The binder covered a largely hydrophobic surface of a Bacteroidota anti-sigma factor, running from a short helix near the N-terminus across a central helix and a loop to the C-terminal helix. Charged side chains were scattered along it.

Target sequence: MHNFTPEDLLLYLYNETSPARSAEIKAALETDWSLREKFEVISSAQKKLETIKMSPSQQTIDSIMNYAEKAVAEQLSAQV

Starting design, an 85-residue minibinder: SSIKEIISLSNAFLKAAEELKKKGKLTEKILEKIKNLVIKLIIKEVNKEIKEGEEDKEEILLIGLIAIVRVKIEKKKLKKEIKNQ

In silico complex, binder last:
């Protein structure tokens, strides 16, 4: 029985696991049918997210940028 | 739909960070703030859609998790690029 979280499998799917962790997950997928079924559900959802091309509005992008710049500036001012 | 808005938010993270990078304004502190905001917005959108009950709750939760993981991965990549400058 292998205890991999959905996040662990996603990191593997995005090639963001260490070589040792990747080998562990790959080996587990070859022998554990329950884990393969879970991985296929996650993989299918990840493909859906990557296939749906949804462009954010410039207004959303600007709001995120303005928030971040303001939040950092306020942190610096509070330190004084 | 809410799935599309969740996906749009993950894409907004990358676009906001890249625009600030082009302007020479992307720091690790700003990148961390963008990440935290976008993750909060994704969670808020997930909770909104679960409360409204219009789509499969399990799919909404999974898409939300994937969007958050993608934001974290892209933030990690951008942090490395900042250090390499």
């Amino acid at each position: 029985m292998h205890n991999f979280t959905p996040e662990d499998l996603l990191l593997y799917l995005y090639n963001e696991t260490s070589p040792a962790r990747s080998a562990e997950i790959k080996a587990a997928l070859e022998t554990d049918w329950s884990l393969r079924e879970k991985f296929e559900v996650i993989s299918s959802a990840q493909k859906k997210l990557e296939t749906i091309k949804m462009s954010p509005s410039q207004q959303t992008i600007d709001s995120i940028m303005n928030y971040a710049e303001k939040a950092v500036a306020e942190q610096l001012s509070a330190q004084v | 739909s809410s799935i599309k808005e969740i996906i749009s938010l993950s894409n907004a993270f990358l676009k906001a960070a890249e625009e600030l990078k082009k302007k020479g304004k992307l720091t690790e502190k700003i990148l961390e703030k963008i990440k935290n905001l976008v993750i909060k917005l994704i969670i808020k959108e997930v909770n909104k859609e679960i409360k409204e009950g219009e789509e499969d709750k399990e799919e909404i939760l999974l898409i939300g998790l994937i969007a958050i993981v993608r934001v974290k991965i892209e933030k990690k990549k951008l942090k490395k690029e900042i250090k390499n400058q």

Binder helix 1 followed the target's loop around Met54 and continued to Met65, helix 2 lay against target Ile64 through Val72, and helix 3 covered the patch around target Leu10, Ala45 and Leu49. All structures and effects on binding described here were computed, not measured. Each variant was built on the best design so far, called the reference, and compared with it. Substitutions always refer to the binder.

## Variant 1

Under Ile7 to Val, Glu19 to Gln, Val69 to Ala and Lys77 to Gln, the interface was predicted to become much weaker. Val7 kept the same partners, and Gln19 retained the hydrogen bond to target Gln58 while removing a like charge near Asp62. Ala69 no longer reached target Glu7. Trimming two hydrophobic side chains may have outweighed any electrostatic relief, and the starting design remained the reference.

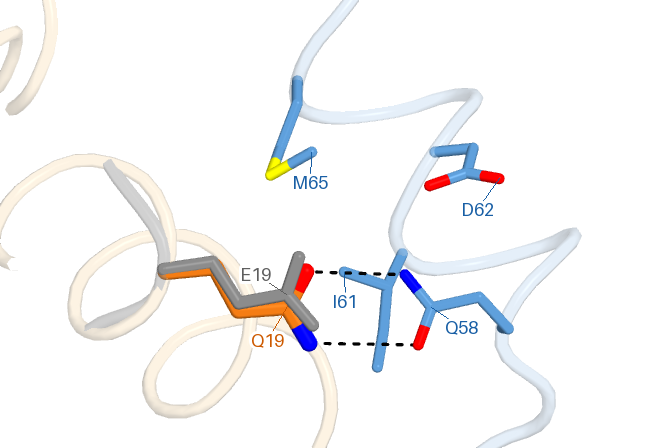
Glu19 to Gln, with the old side chain gray, the new one orange, and target Gln58, Ile61, Asp62 and Met65 blue. The close-ups each come from a single predicted structure, whose polar contacts are dashed; the text goes by what most predictions agree on, which may be fewer bonds.

## Variant 2

The variant with Lys15 to Leu, Glu19 to Gln, Glu59 to Asn and Arg70 to Gln was expected to bind about as tightly as the reference. Salt bridges to target Lys48 and Glu50 disappeared, as did the hydrogen bond to Gln58, while binder Gln70 formed one with target Tyr14. The lost polar contacts therefore seemed replaceable, though the substitutions were not kept.

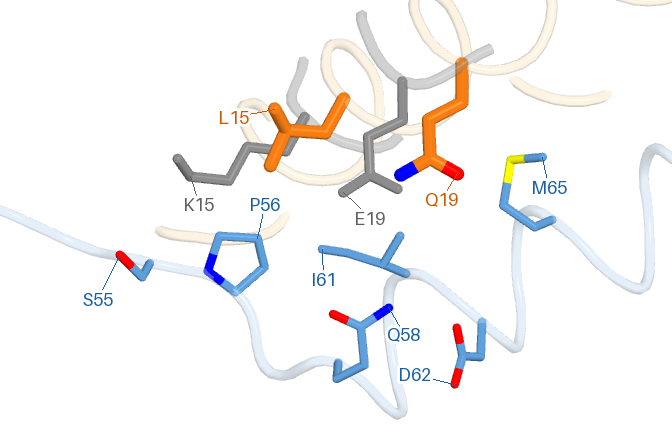
Glu19 to Gln and Lys15 to Leu beside target Pro56, Gln58, Ile61 and Met65.

## Variant 3

Ala16 to Ile with Ile30 to Glu made the binder far inferior to the reference in modelled binding. Ile16 extended its contacts from target Ile64 to Ile61 and Met65, but binder Glu19 lost its hydrogen bond. Glu30 let go of target Val72, plausibly because a carboxylate suits that nonpolar partner poorly.

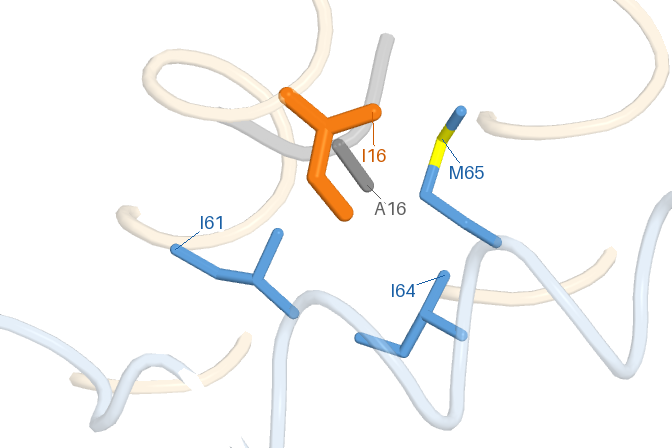
Ala16 to Ile among target Ile61, Ile64 and Met65.

## Variant 4

Relative to the reference, Glu19 to Asp, Lys23 to Arg, Lys29 to Arg and Ile73 to Gln sharply lowered predicted affinity. No reliable complex emerged, so the new contacts were unknown. Binder Ile73 had rested on target Leu11, Tyr14 and Glu16, and making it polar was one possible cause.

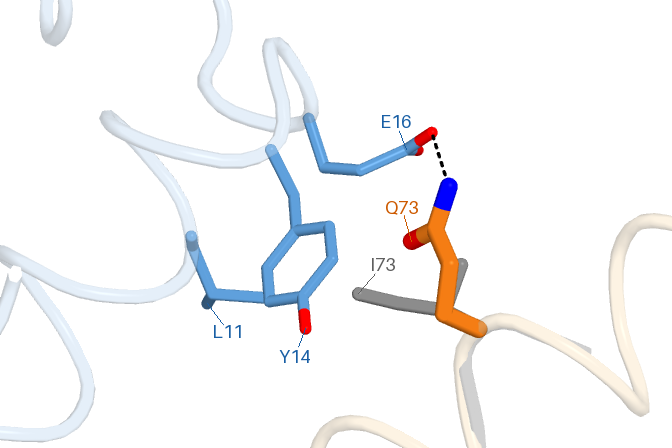
Ile73 to Gln with target Leu11, Tyr14 and Glu16.

## Variant 5

Computed affinity after Ala16 to Phe and Ile66 to Met stood far below that of the reference. The binder could not be placed with confidence. A rigid ring may have been too large beside target Ile64, or flexible methionine may have fitted poorly among target Leu10, Ala45, Gln46 and Leu49.

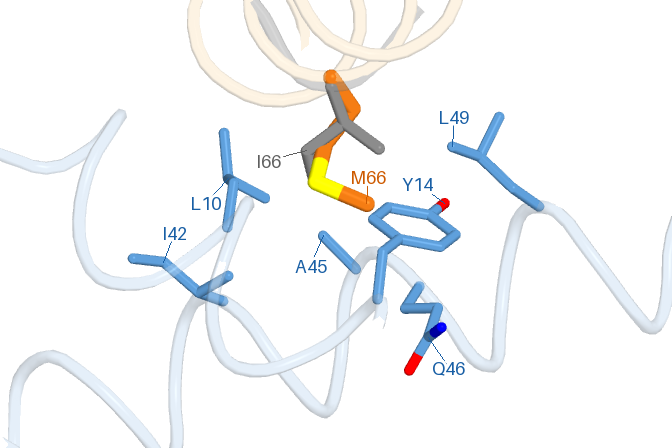
Ile66 to Met among target Leu10, Ala45, Gln46 and Leu49.

## Variant 6

With Ala16 to Ile and Lys33 to Ile, the modelled interface became weaker. Ile16 again touched target Ile61, Ile64 and Met65, and binder Ile33 added target Val72 to its partners. However, binder Glu19 lost contact with target Gln58 and Met65. With packing gained at both substituted sites, the contacts did not clearly explain the decline.

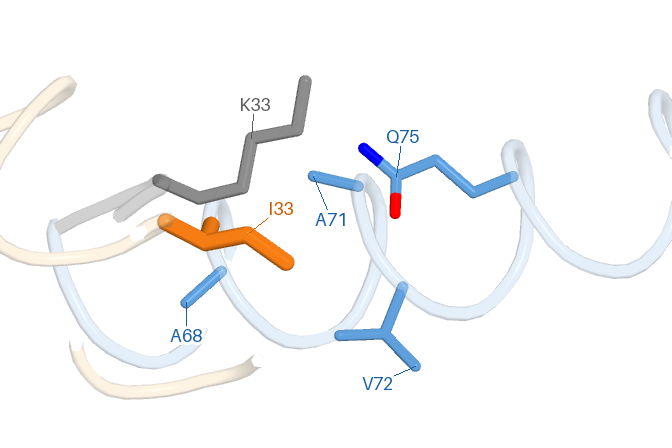
Lys33 to Ile beside target Ala68, Ala71, Val72 and Gln75.

## Variant 7

The combination of Ile7 to Met, Ile66 to Leu, Ile73 to Thr and Lys77 to Asp was expected to bind much more weakly than the reference. Its binding mode was uncertain. The replaced isoleucines had covered target Leu10, Leu11, Tyr14, Leu49 and Ile52, so reshaping them together probably disturbed a broad hydrophobic fit.

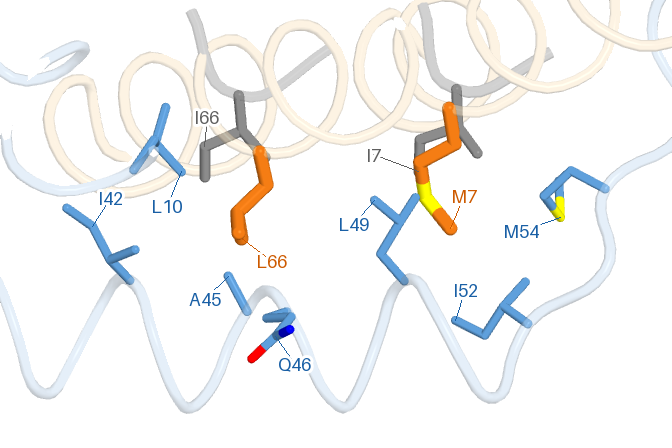
Ile66 to Leu and Ile7 to Met with target Leu10, Ala45, Leu49 and Ile52.

## Variant 8

In predicted binding, Lys33 to Val and Val69 to Asn left the binder far inferior to the reference. Val33 exchanged target Ala71 for Tyr67 while keeping Ala68. Binder Asn69 held target Leu10 but lost Glu7, as alanine had, suggesting that this position benefited from valine's nonpolar bulk.

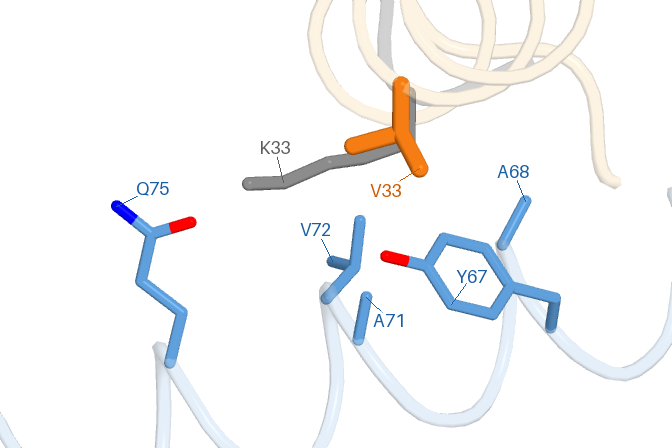
Lys33 to Val near target Tyr67, Ala68, Ala71 and Val72.

## Variant 9

Ala16 to Glu and Leu65 to Tyr greatly lowered computed affinity from the reference level. Without a dependable structure, only the old contacts offered clues. Glutamate would have brought charge against target Ile64, and tyrosine might have crowded target Pro6 and Leu10, where leucine had fitted.

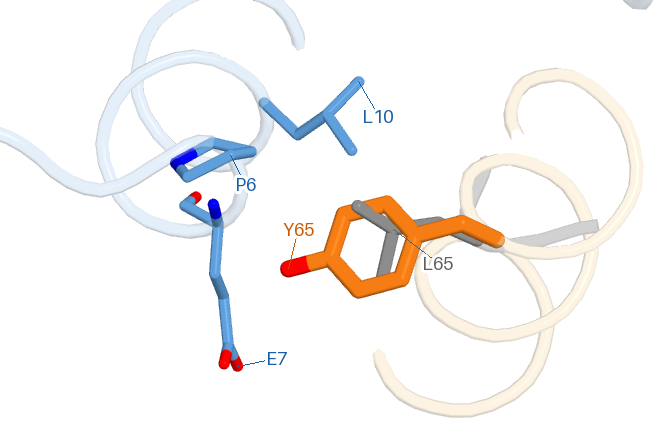
Leu65 to Tyr beside target Pro6, Glu7 and Leu10.

## Variant 10

After Ile30 to Leu and Leu62 to Ser, predicted affinity stood far below that of the reference. Leu30 kept target Val72 and added Ala68 and Glu69. Binder Ser62 only grazed the central helix, where leucine had covered target Ile42 and Ala45. That lost cover seemed the likelier cause, although neither substitution was tested alone.

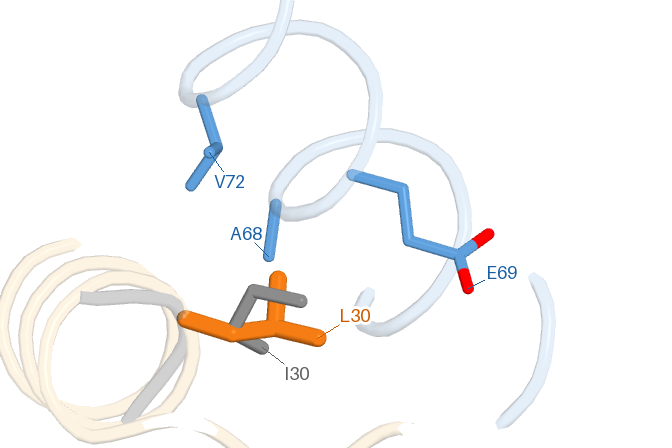
Ile30 to Leu with target Ala68, Glu69 and Val72.

## Variant 11

Under Ile30 to Arg, Leu37 to Trp, Ile63 to Gln and Val69 to Leu, the interface was predicted to weaken greatly. No trustworthy arrangement was found. Charged or polar groups replaced hydrophobic partners of target Val72, Ala45 and Leu49, a plausible penalty that could not be separated from the added bulk at binder positions 37 and 69.

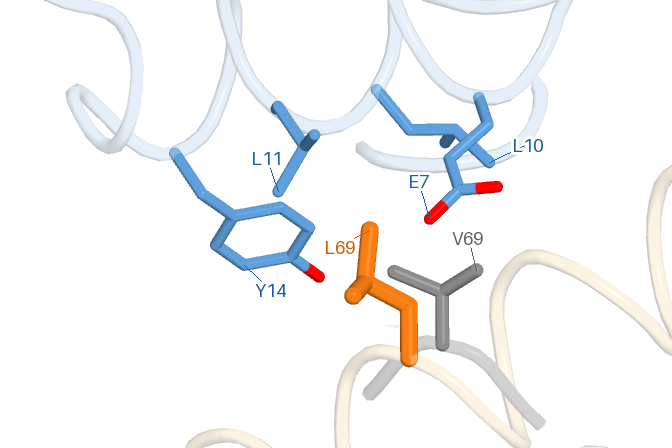
Val69 to Leu near target Glu7, Leu10, Leu11 and Tyr14.

## Variant 12

The Glu19 to Arg and Lys76 to Arg variant was expected to bind about as tightly as the reference. Arg19 kept the hydrogen bond to target Gln58 and removed the like charge near Asp62, while binder Arg76 formed a salt bridge with target Glu16. Such pairings often yield little because water competes for the charges. The reference stayed unchanged.

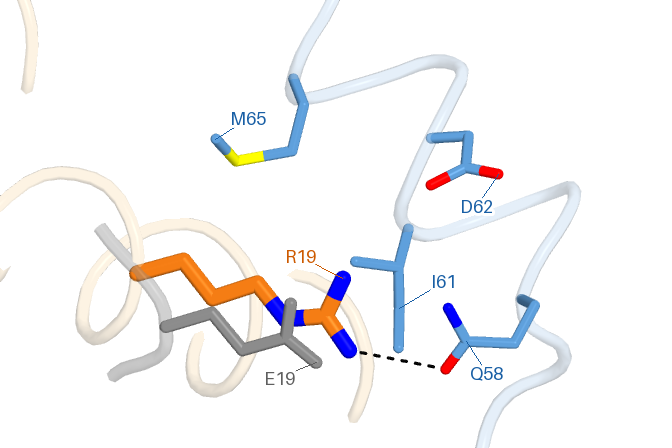
Glu19 to Arg beside target Gln58, Ile61, Asp62 and Met65.

## Variant 13

Ser8 to Phe and Lys15 to Tyr made the binder far inferior to the reference in computed binding. Phe8 spread along target Met54, Ser55 and Pro56, and binder Tyr15 kept lysine's partners. Binder Glu19 lost its hydrogen bond, but that loss had been tolerated before, so the contacts left this result unexplained.

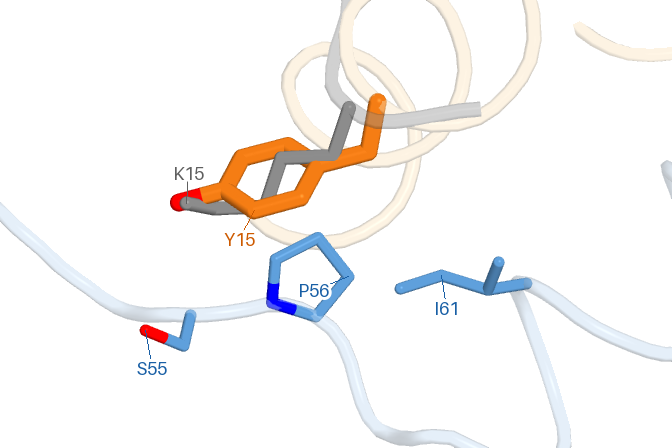
Lys15 to Tyr with target Ser55, Pro56 and Ile61.

## Variant 14

Against the reference, Ser8 to Glu, Ala16 to Gly, Glu19 to Asp and Ile66 to Leu steeply lowered predicted affinity. The complex could not be modelled reliably. Glycine and aspartate both favor helices less than the residues they replaced and may have destabilized helix 1, while leucine may have altered the fit near target Leu49.

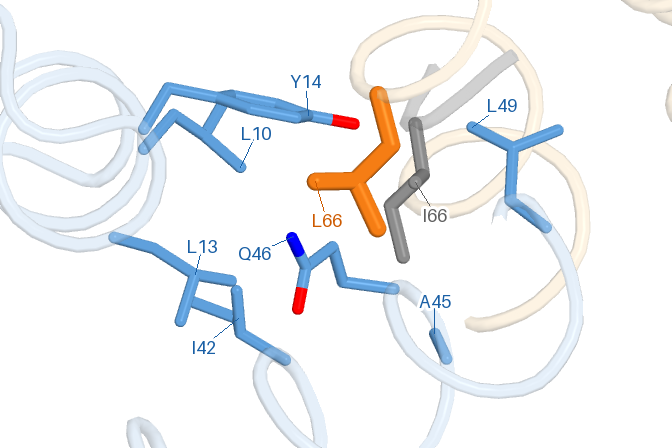
Ile66 to Leu among target Leu10, Tyr14, Ala45, Gln46 and Leu49.

## Variant 15

Modelled affinity after Ile7 to Glu and Arg70 to Ser stood far below that of the reference. Glu7 lost target Ile52 and put a charge beside Leu49, while binder Ser70 gave up the salt bridge to target Glu50. Since variant 2 had tolerated losing that bridge, position 7 was the stronger suspect.

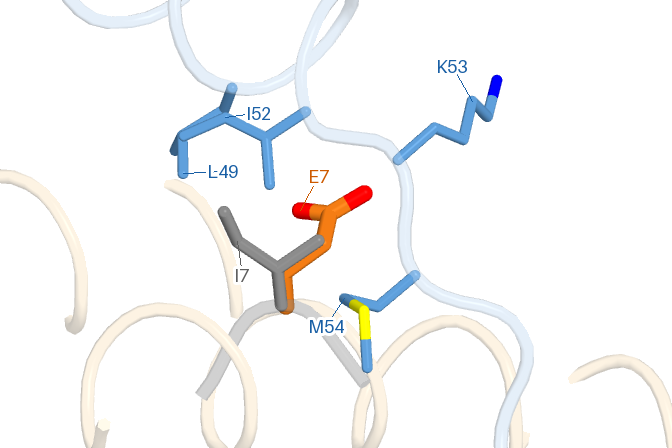
Ile7 to Glu beside target Leu49, Ile52, Lys53 and Met54.

## Variant 16

Under Ile34 to Ala and Leu37 to Phe, the interface was predicted to become stronger. Ala34 largely withdrew from target Ile64 and Ala68, while binder Phe37 kept leucine's partners, target Ile64 and Tyr67. The ring may have offered them a broader face, with alanine making room one helical turn away. Elsewhere, binder Lys72 gained a salt bridge to target Glu7. Both substitutions were carried forward in the new reference.

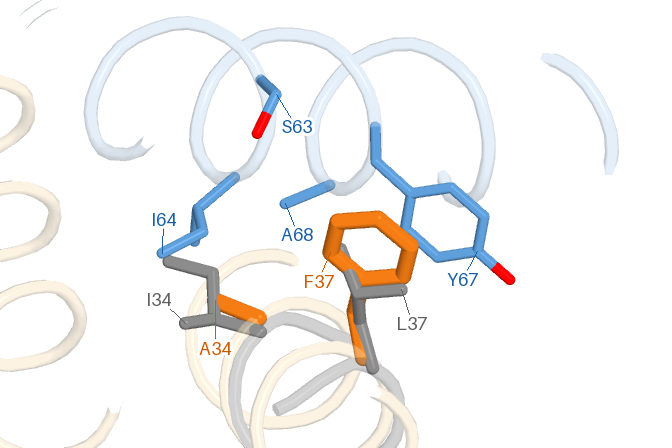
Leu37 to Phe and Ile34 to Ala with target Ser63, Ile64, Tyr67 and Ala68.

## Variant 17

The variant with Ala16 to Ile, Lys29 to Glu, Glu49 to Lys and Ile63 to Phe was expected to bind more tightly than the new reference. Phe63 lay against target Ala45, Lys48 and Leu49, where isoleucine in the reference had reached only Leu49, although binder Glu59 lost its salt bridge. Binder Ile16 again spanned target Ile61, Ile64 and Met65. Binder Glu29 still touched target Val72, and binder Lys49 made no lasting contact.

Ile16 had appeared in two poorer variants, so either the remodelled helix 2 accommodated it better or the accompanying substitutions decided the outcomes. All four substitutions were kept.

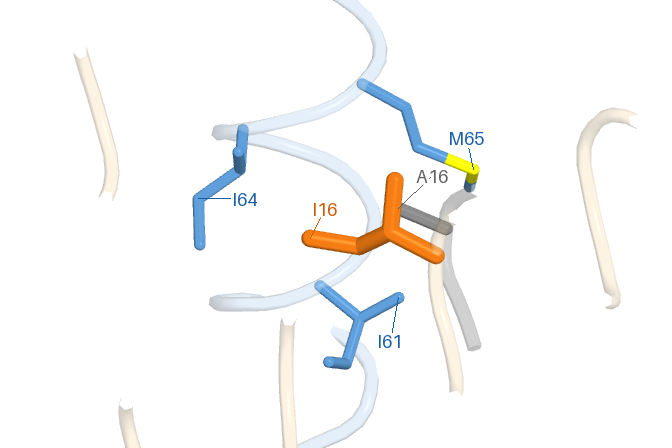
Ala16 to Ile beside target Ile61, Ile64 and Met65.

## The resulting design and the target's preferences

Variant 17 was the best design overall, with predicted binding above that of the start. It carried Ala16 to Ile, Lys29 to Glu, Ile34 to Ala, Leu37 to Phe, Glu49 to Lys and Ile63 to Phe, and its interface was modelled with confidence.

Final sequence: SSIKEIISLSNAFLKIAEELKKKGKLTEEILEKAKNFVIKLIIKEVNKKIKEGEEDKEEILLFGLIAIVRVKIEKKKLKKEIKNQ

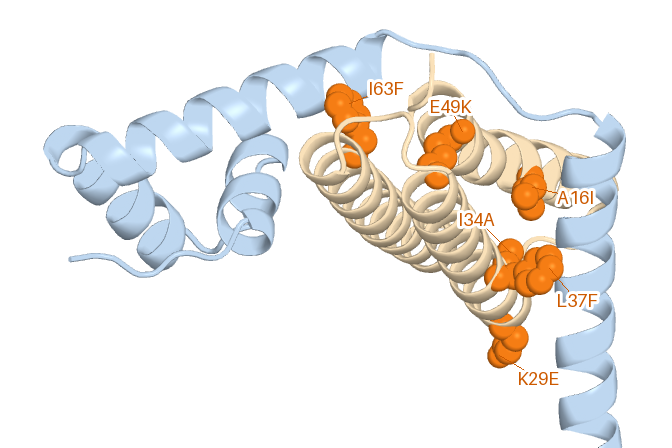
The final complex, with the target pale blue, the binder pale orange and the side chains that differ from the start as orange spheres.

The predictions favored close hydrophobic cover, although every variant combined substitutions and the roles of single positions remained inferences. Against the target's N-terminal and central helices and the start of its loop, they favored binder Ile7, Leu62, Leu65, Ile66, Val69 and Ile73, together with an aromatic ring at 63. Around target Ile64 and Tyr67, they favored binder Phe37 paired with a small residue at 34, and accepted Ile16 in that setting, while binder Ile30 covered target Val72.

Polar positions allowed more freedom. Binder Asn11, never varied, hydrogen-bonded to the backbone of the target's loop, but charges at binder positions 15, 19, 59 and 70 could be removed with little predicted effect. The predictions argued against shrinking the aliphatic anchors or making them polar, against replacing Ile66 even with leucine or methionine, and against aromatic rings at 8 and 15 together. They also disfavored the variants with glycine, glutamate or phenylalanine at 16, where a nonpolar side chain of small to moderate size appeared to suit the target best.